# Designing a nanobody against a bacterial PC4 domain protein

The target is a bacterial transcriptional coactivator p15 (PC4) C-terminal domain-containing protein.

Target sequence: MAESQEFKPLAMVGTLSTSDTSELRFYVDEYRGYPYASIRTFVSRENYSGPTKAGITMNPEVLTKVIETLEQLPPEPQASEDQELARIPRKTGLELVVRITLYRDSTGVDMREWVDDGTYKGWSKRGVRIPYGDLKKSLEYLAEMLALLREKSKSARAGTAPQAKPAASPEKKPRGRKASGEAPSEKAG

Starting nanobody, numbered sequentially along the chain: EVQLVESGGGVVQPGRSLRLSCAASGFLIFLYSMHWVRQAPGKGLEWIGNIFPKGETKYNPSLKSLVTISRDDSTNTLYLQMNSLRAEDTAIYYCAKDREPVALSTDMADLDYWGKGTLVTVSS

Here is the predicted structure of the unmutated complex.
């Protein structure tokens, strides 16, 4: 049936099927002129086809940290229990938490908002879970979204996140060095 | 642990071609801008070029007609093809990784990991 809102993102990057009637969509959109990346569950059922509340949004800084977290994972799952990988601050009282989870005999990567705003403390319904077997494809989509966000951002200093449903704190520490003909000293890790 | 290991260097006659390899481990090369840089004896670093995550390449204008950068994501390996080698191409050749995923800059100050380099000697 027709949706109440048209889904017209700035760029549709890719999808992952999660069931016969649901998929994760990876896309870039904007809110009040600020581009953001989104992963969101969409359903296609007899009485409704469209987005669900199960989704997350990310500015370039958050998306960078998500990519860095996920690329360290081995190609095959090794966890025997749920494992927190990262907590990425969004704003006061809101974090994006990345975890390995075991659910119904499958390993997945859960990315979900945690709220602690003084009146509520706990998980948000805003989150997604990616099957571990789709991790590499997800990284490809995440990288494409980050490329698009950087292209649409005229400078790195314009990292303010949209205010719609997501909140983010763009932050990139300035570098104090200019380009030169001198090689950086060797660095370990 | 991030590691970059160059190979394919050695002694080669002028006019010949040579392909260098850079095996990467500890990270996925398709997520990063990857660079080749060289240093001739007694000289400073000279940026050769890079390949971006999407596969677009950029080159030092003075070297553009002589080199080609490519990568193989399935083997996590970066390549530098050099053609019509000259004595002035004698140098240590390094591969290097940009600090941030999907960086758009070609600034060498942003390169956080470097290989040990492979020596190319072009001699008659």
């Amino acid at each position: 049936m027709a949706e109440s809102q048209e889904f017209k993102p700035l760029a549709m990057v890719g999808t992952l099927s999660t069931s016969d009637t649901s998929e994760l969509r990876f896309y870039v959109d904007e809110y009040r002129g600020y581009p953001y990346a989104s992963i969101r569950t969409f359903v296609s059922r007899e009485n409704y086809s469209g987005p669900t509340k199960a989704g997350i949004t990310m500015n370039p800084e958050v998306l960078t940290k998500v990519i860095e977290t996920l690329e360290q994972l081995p190609p095959e799952p090794q966890a025997s229990e749920d494992q927190e990988l990262a907590r990425i601050p969004r704003k006061t009282g809101l974090e994006l938490v990345v975890r390995i989870t075991l659910y119904r005999d499958s390993t997945g990567v859960d990315m979900r908002e945690w709220v602690d705003d003084g009146t509520y403390k706990g998980w948000s319904k805003r989150g997604v879970r990616i099957p571990y077997g789709d991790l590499k494809k997800s990284l490809e989509y995440l990288a494409e979204m980050l490329a698009l966000l950087r292209e649409k951002s005229k400078s790195a200093r314009a990292g303010t996140a949209p205010q719609a449903k997501p909140a983010a704190s763009p932050e990139k520490k300035p570098r104090g060095r200019k380009a030169s003909g001198e090689a950086p000293s060797e660095k370990a890790g | 642990e991030v590691q970059l290991v160059e190979s394919g260097g050695g002694v080669v006659q002028p006019g010949r071609s040579l392909r260098l390899s850079c095996a990467a481990s500890g990270f996925l090369i398709f997520l990063y801008s990857m660079h080749w840089v060289r240093q001739a004896p007694g000289k400073g670093l000279e940026w050769i070029g890079n390949i971006f995550p999407k596969g677009e390449t950029k080159y030092n204008p003075s070297l553009k007609s002589l080199v080609t950068i490519s990568r193989d994501d399935s083997t996590n390996t970066l390549y530098l093809q050099m053609n019509s080698l000259r004595a002035e191409d004698t140098a240590i050749y390094y591969c290097a990784k940009d600090r941030e995923p999907v960086a758009l800059s070609t600034d060498m100050a942003d390169l956080d990991y470097w290989g040990k380099g492979t020596l190319v000697t072009v001699s008659s």

All structures and binding outcomes here are computer predictions, not measurements.

## 1. P53V

Problem: Is it true that P53V, in the nanobody's CDR2, leaves binding unaffected?

Solution: No, predicted binding rises. Pro53 has no stable contact with the target, whereas Val53 just grazes the target's Ala143 in a shifted pose. So light a touch hardly explains the gain, and freeing the backbone from proline's ring may also help. This variant becomes the baseline, the design on which further mutations are made.

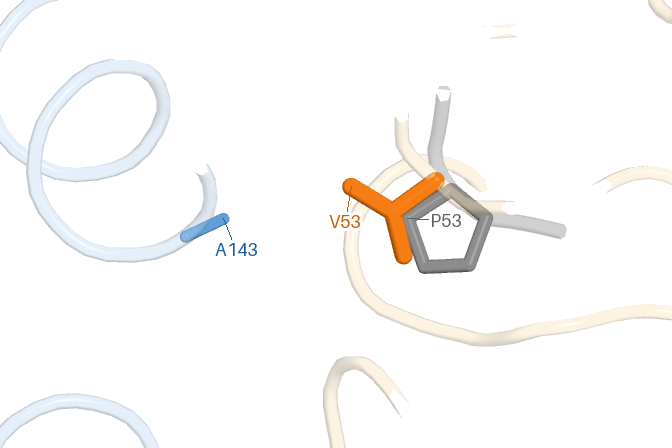
P53V beside target Ala143, with the old side chain gray, the new one orange and the target residue blue. Dashes in these pictures mark polar contacts in a single prediction; a bond that most other predictions lack is treated as absent in the text.

## 2. L31I

Problem: Is L31I, in CDR1, beneficial, detrimental or neutral?

Solution: Detrimental, the prediction says. The binder's Leu31 rests against Ile67 and Glu71 on a target helix, while the variant cannot be placed reliably. Isoleucine is similarly hydrophobic but branches closer to the backbone, so shape probably matters here. Leu31 stays.

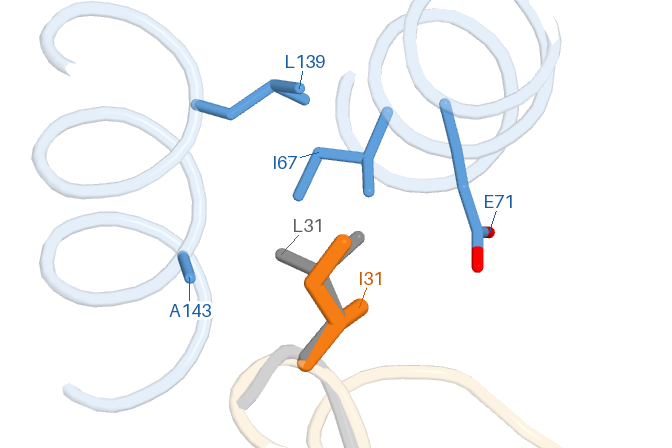
L31I overlaid on the baseline pose, with target Ile67, Glu71, Leu139 and Ala143.

## 3. P101Q

Problem: You need a binder at least as good as the baseline. Does P101Q, in CDR3, clear that bar?

Solution: No, it is predicted to fall far short. Pro101 lies against the target's Thr64, Ile67 and Glu68, and its backbone hydrogen-bonds to Arg150. Glutamine yields no trustworthy pose, perhaps because a flexible, polar chain replaces a compact ring that braces the loop. Pro101 is kept.

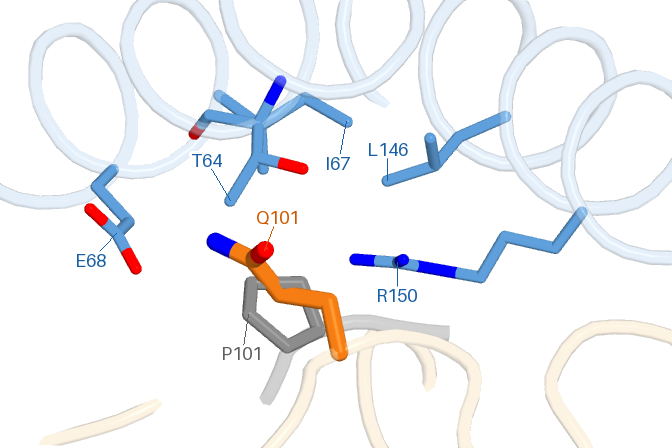
P101Q overlaid on the baseline pose, with target Thr64, Ile67, Glu68, Leu146 and Arg150.

## 4. L104R

Problem: Does L104R, in CDR3, undermine what the baseline already does well?

Solution: No, predicted binding keeps pace. Leu104 leans on the target's Arg150 and Glu151. The pose shifts and Arg104 finds no lasting partner, despite the nearby negative charge. The leucine's contacts therefore seem dispensable, but without a gain the baseline is unchanged.

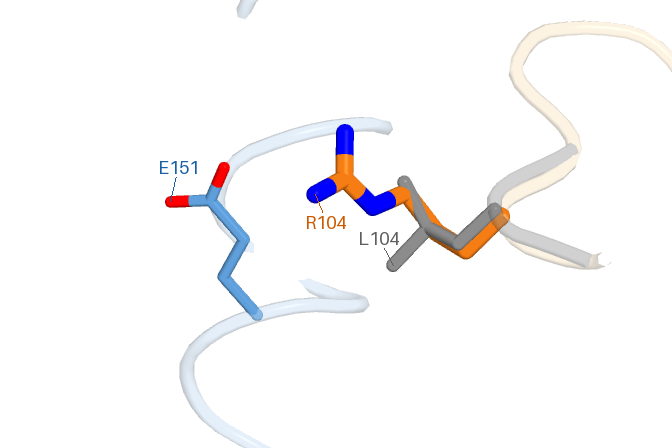
L104R near target Glu151, with the baseline overlaid on the new pose.

## 5. K54R and A103S

Problem: Is binding unaffected by K54R in CDR2 together with A103S in CDR3?

Solution: No, predicted binding rises sharply. In the baseline, Lys54 touches only the target's Ala147. After a shift in pose, Arg54 lies along Glu144, Ala147 and Leu148 and forms salt bridges with Glu144 and Glu151. A long, positive side chain suits this acidic stretch of helix.

Binder residue 103 has no stable target contact as either alanine or serine, though it could influence the loop's shape. Because the mutations arrive together, neither can take the credit alone. Both enter the baseline.

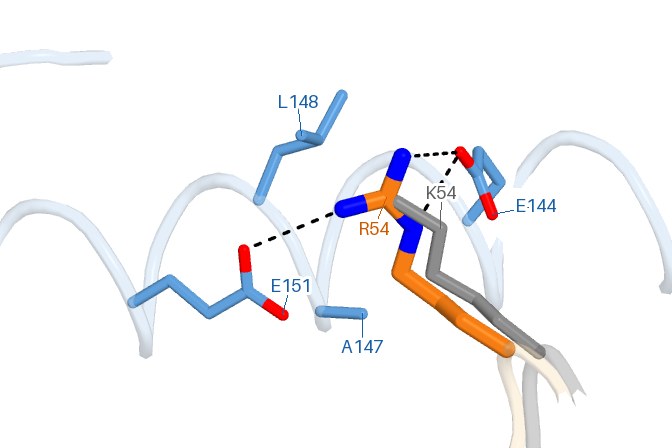
K54R with target Glu144, Ala147, Leu148 and Glu151.

## 6. V102A

Problem: Which label fits V102A, in CDR3: beneficial, detrimental or neutral?

Solution: Beneficial, by a large predicted margin. Val102 sits against the target's Ala143, Leu146 and Ala147, with a backbone hydrogen bond to Arg150. Ala102 keeps all of these except the Ala143 contact.

As the pose shifts, binder Leu31 reaches target Leu139 and binder Val53 settles onto Ala143, while binder Leu28 loses its backbone hydrogen bond to target Glu71. The smaller side chain plausibly lets the neighbouring loops seat more snugly. V102A joins the baseline.

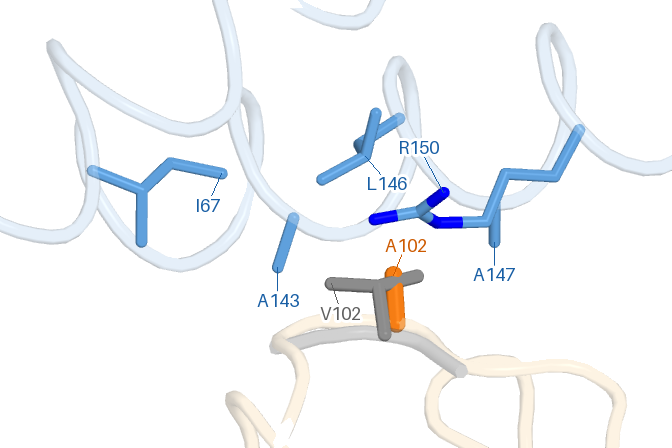
V102A with target Ile67, Ala143, Leu146, Ala147 and Arg150.

## 7. L31K

Problem: Is the CDR1 variant L31K at least as good as the baseline?

Solution: No, its predicted binding is far weaker. Leu31 now touches the target's Ile67, Glu71 and Leu139, and with lysine no dependable pose emerges. Although Glu71 offers an opposite charge, burying lysine beside two hydrophobic residues probably costs more than that pairing could repay. Leu31 stays.

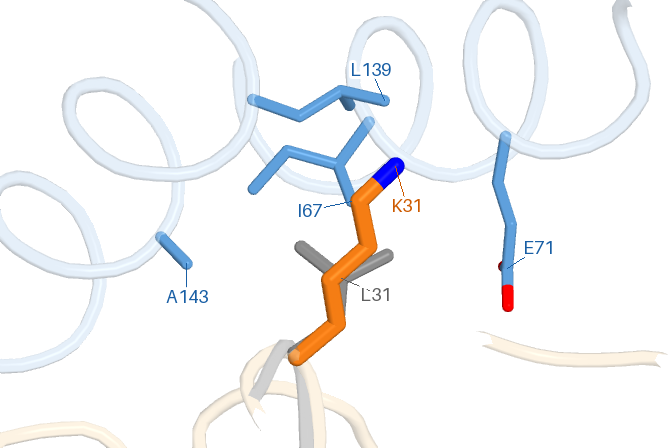
L31K overlaid on the baseline pose, with target Ile67, Glu71, Leu139 and Ala143.

## 8. R54K

Problem: Does R54K, which returns lysine to CDR2, undermine the baseline?

Solution: No, modelled binding holds about level. Like arginine, Lys54 lies along the target's Glu144, Ala147 and Leu148 and pairs with Glu151. It lacks the Glu144 salt bridge, while the shifted pose restores the backbone hydrogen bond from binder Leu28 to target Glu71.

Either positive residue seems to serve in this background, which cautions against crediting arginine alone for trial 5. The baseline keeps Arg54.

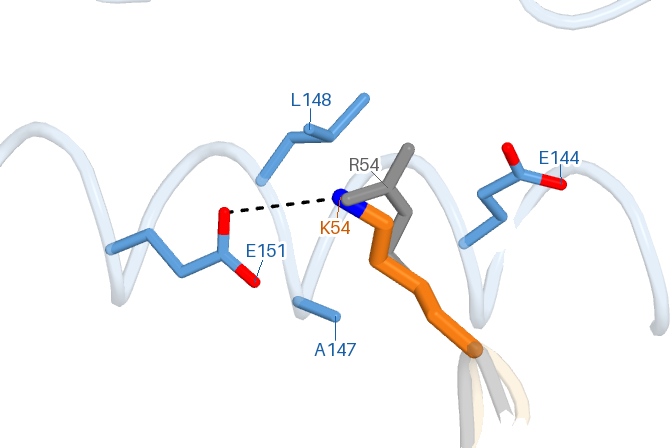
R54K with target Glu144, Ala147, Leu148 and Glu151, the baseline overlaid on the new pose.

## 9. F30H and L31D

Problem: Is it true that F30H and L31D, made together in CDR1, leave binding as it is?

Solution: No, predicted binding drops steeply. Phe30 rests on the target's Lys136, Leu139 and Glu140, and Leu31 on Ile67, Glu71 and Leu139. The double variant has no reliable placement. Both mutations make a hydrophobic patch more polar, and Asp31 may also repel Glu71, but their effects cannot be separated. Neither is kept.

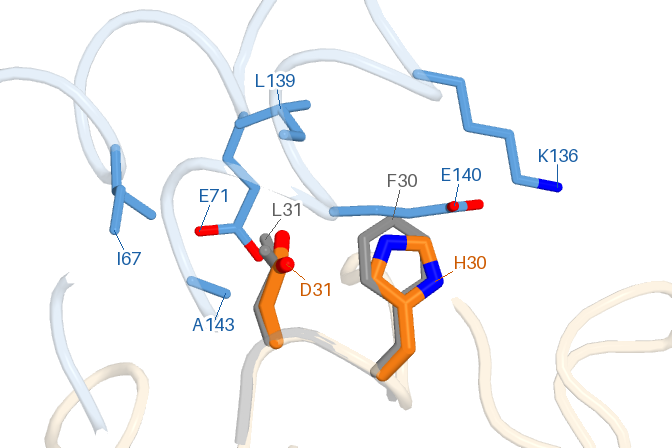
F30H and L31D overlaid on the baseline pose, with target Ile67, Glu71, Lys136, Leu139 and Glu140.

## 10. Y32W

Problem: Would you call Y32W, in CDR1, beneficial, detrimental or neutral?

Solution: Strongly detrimental in the prediction. Both Tyr32 and Trp32 touch the target's Glu71 and hydrogen-bond to it, so these contacts do not explain the loss. The nanobody adopts a different pose, however, which suggests that the bulkier ring fits poorly in the original one. Tyr32 remains.

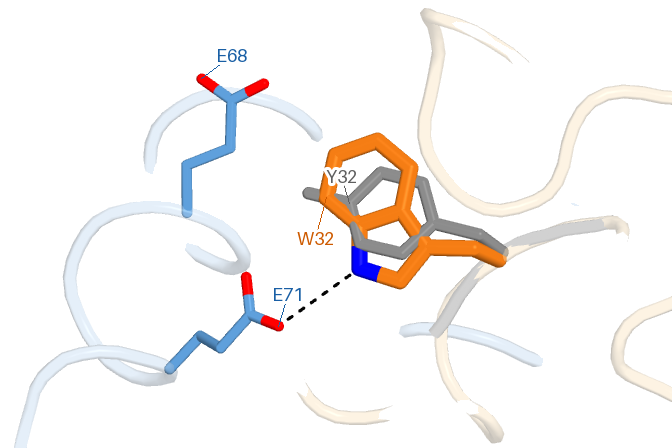
Y32W with target Glu68 and Glu71, the baseline overlaid on the new pose.

## 11. P101W

Problem: Does the CDR3 variant P101W meet the bar set by the baseline?

Solution: No, it is predicted to miss by a wide margin. Pro101 touches the target's Thr64 and Ile67 and makes a backbone hydrogen bond to Arg150. In a different pose, Trp101 also reaches Glu68, Ala143 and Leu146 and hydrogen-bonds to Glu71, but the Arg150 bond is gone. Taken with P101Q, this suggests that proline's shape matters more than added contact. Pro101 stays.

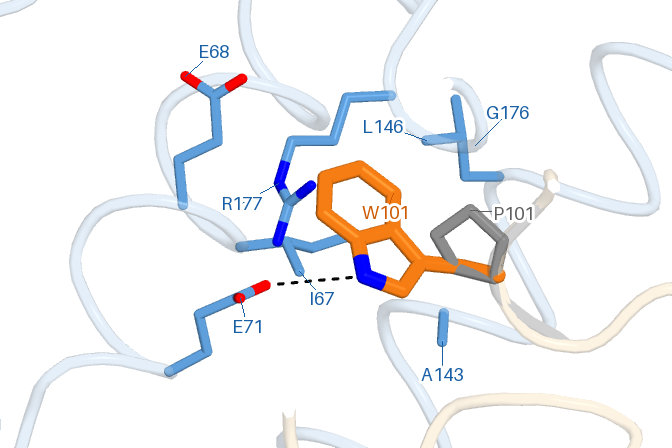
P101W with target Ile67, Glu68, Glu71, Ala143 and Leu146, the baseline overlaid on the new pose.

## 12. F30S

Problem: Does F30S, in CDR1, undercut what the baseline does well?

Solution: Yes, predicted binding suffers greatly. Phe30 covers the target's Lys136, Leu139 and Glu140, whereas the small, polar serine holds no lasting contact. The pose shifts, binder Leu31 leaves target Ile67, and binder Arg54 loses its salt bridge to Glu151. The ring thus appears to steady the wider interface, and Phe30 is retained.

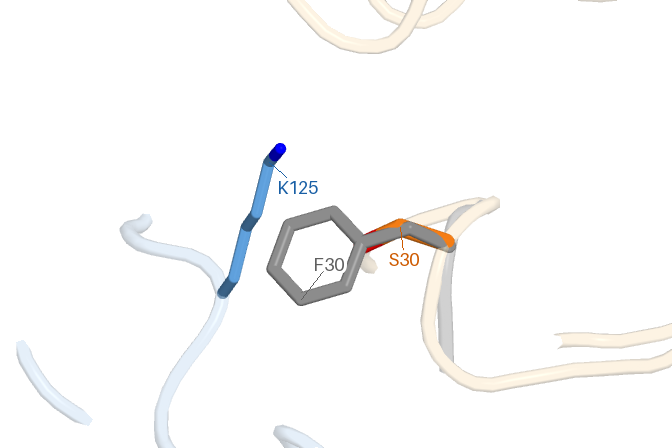
F30S with target Lys125, the baseline overlaid on the new pose.

## 13. A102Y

Problem: Does A102Y, in CDR3, leave binding unaffected?

Solution: No, computed binding falls sharply. Ala102 fits against the target's Leu146 and Ala147, its backbone bonded to Arg150, while the tyrosine variant finds no convincing pose. Alanine outperforms both valine and tyrosine, which points to limited room against this helix. Ala102 stays.

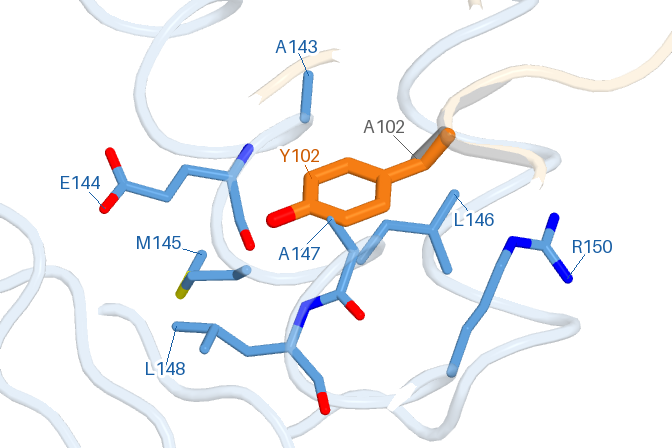
A102Y overlaid on the baseline pose, with target Ala143 through Leu148 and Arg150.

## 14. Y32R

Problem: Which describes Y32R, in CDR1: beneficial, detrimental or neutral?

Solution: Neutral, as far as the prediction can tell. Arg32 replaces tyrosine's packing and hydrogen bond at target Glu71 with a salt bridge. The pose shifts, and binder Arg54 loses its bridge to Glu144, so gains and losses may cancel. Flexible arginine may also fit where rigid tryptophan cannot. The baseline keeps Tyr32.

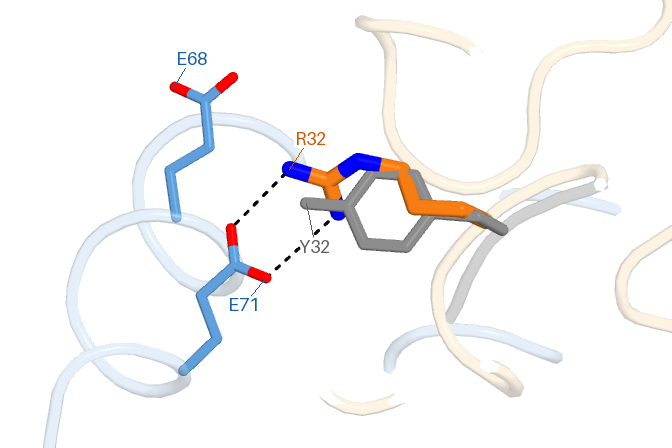
Y32R with target Glu68 and Glu71.

## 15. R54G

Problem: You need to match or beat the baseline. Does R54G, in CDR2, manage that?

Solution: No, its predicted binding falls short. Glycine gives up the packing against the target's Glu144, Ala147 and Leu148, along with the salt bridges to Glu144 and Glu151. In the shifted pose, binder Leu28 regains its backbone hydrogen bond to target Glu71, apparently too little to compensate. Arg54 stays.

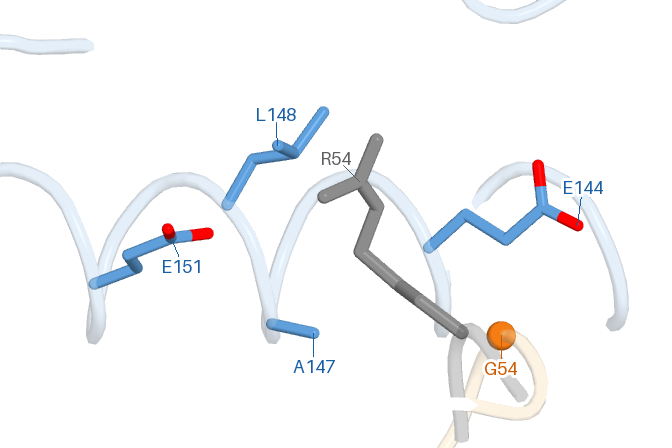
R54G with target Glu144, Ala147, Leu148 and Glu151.

## What this target wants from a binder

The best design in the series carries P53V, K54R, V102A and A103S. It is predicted to bind far better than the starting nanobody, and its interface is modelled with confidence.

Final sequence: EVQLVESGGGVVQPGRSLRLSCAASGFLIFLYSMHWVRQAPGKGLEWIGNIFVRGETKYNPSLKSLVTISRDDSTNTLYLQMNSLRAEDTAIYYCAKDREPASLSTDMADLDYWGKGTLVTVSS

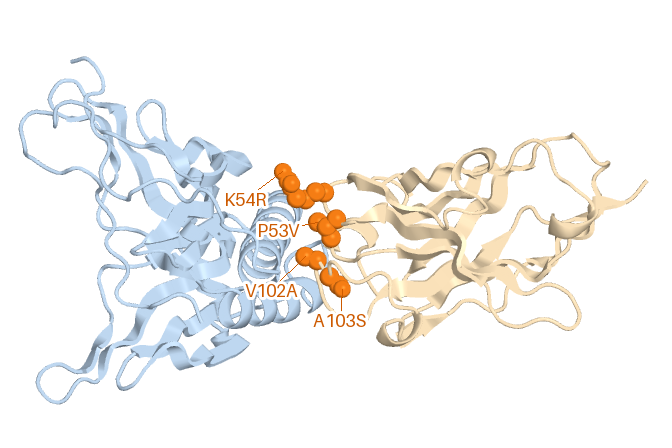
The final complex, with the target pale blue, the binder pale orange and the side chains that differ from the start as orange spheres.

In CDR1, the predictions favor a hydrophobic pair: Phe30 against the target's Lys136, Leu139 and Glu140, and Leu31 against Ile67, Glu71 and Leu139. Beside them, position 32 suits a partner for target Glu71, either tyrosine or arginine.

In CDR2, they favor valine over proline at 53, next to target Ala143. Position 54 suits a long, positive side chain, arginine or lysine, lying along the target helix that bears Glu144 and Glu151.

In CDR3, they favor compact residues: Pro101 against the target's Thr64 and Ile67, and Ala102 against Leu146 and Ala147, both with backbone hydrogen bonds to Arg150. Binder Glu100 also forms a salt bridge with Arg150, though its importance is untested. Ser103 is never tested alone, and position 104 tolerates arginine in place of leucine.

The predictions argue against serine at binder position 30, charge or altered branching at 31, tryptophan at 32, glycine at 54, glutamine or tryptophan at 101, and bulk at 102. On these target helices, a close fit appears to count for more than a larger side chain.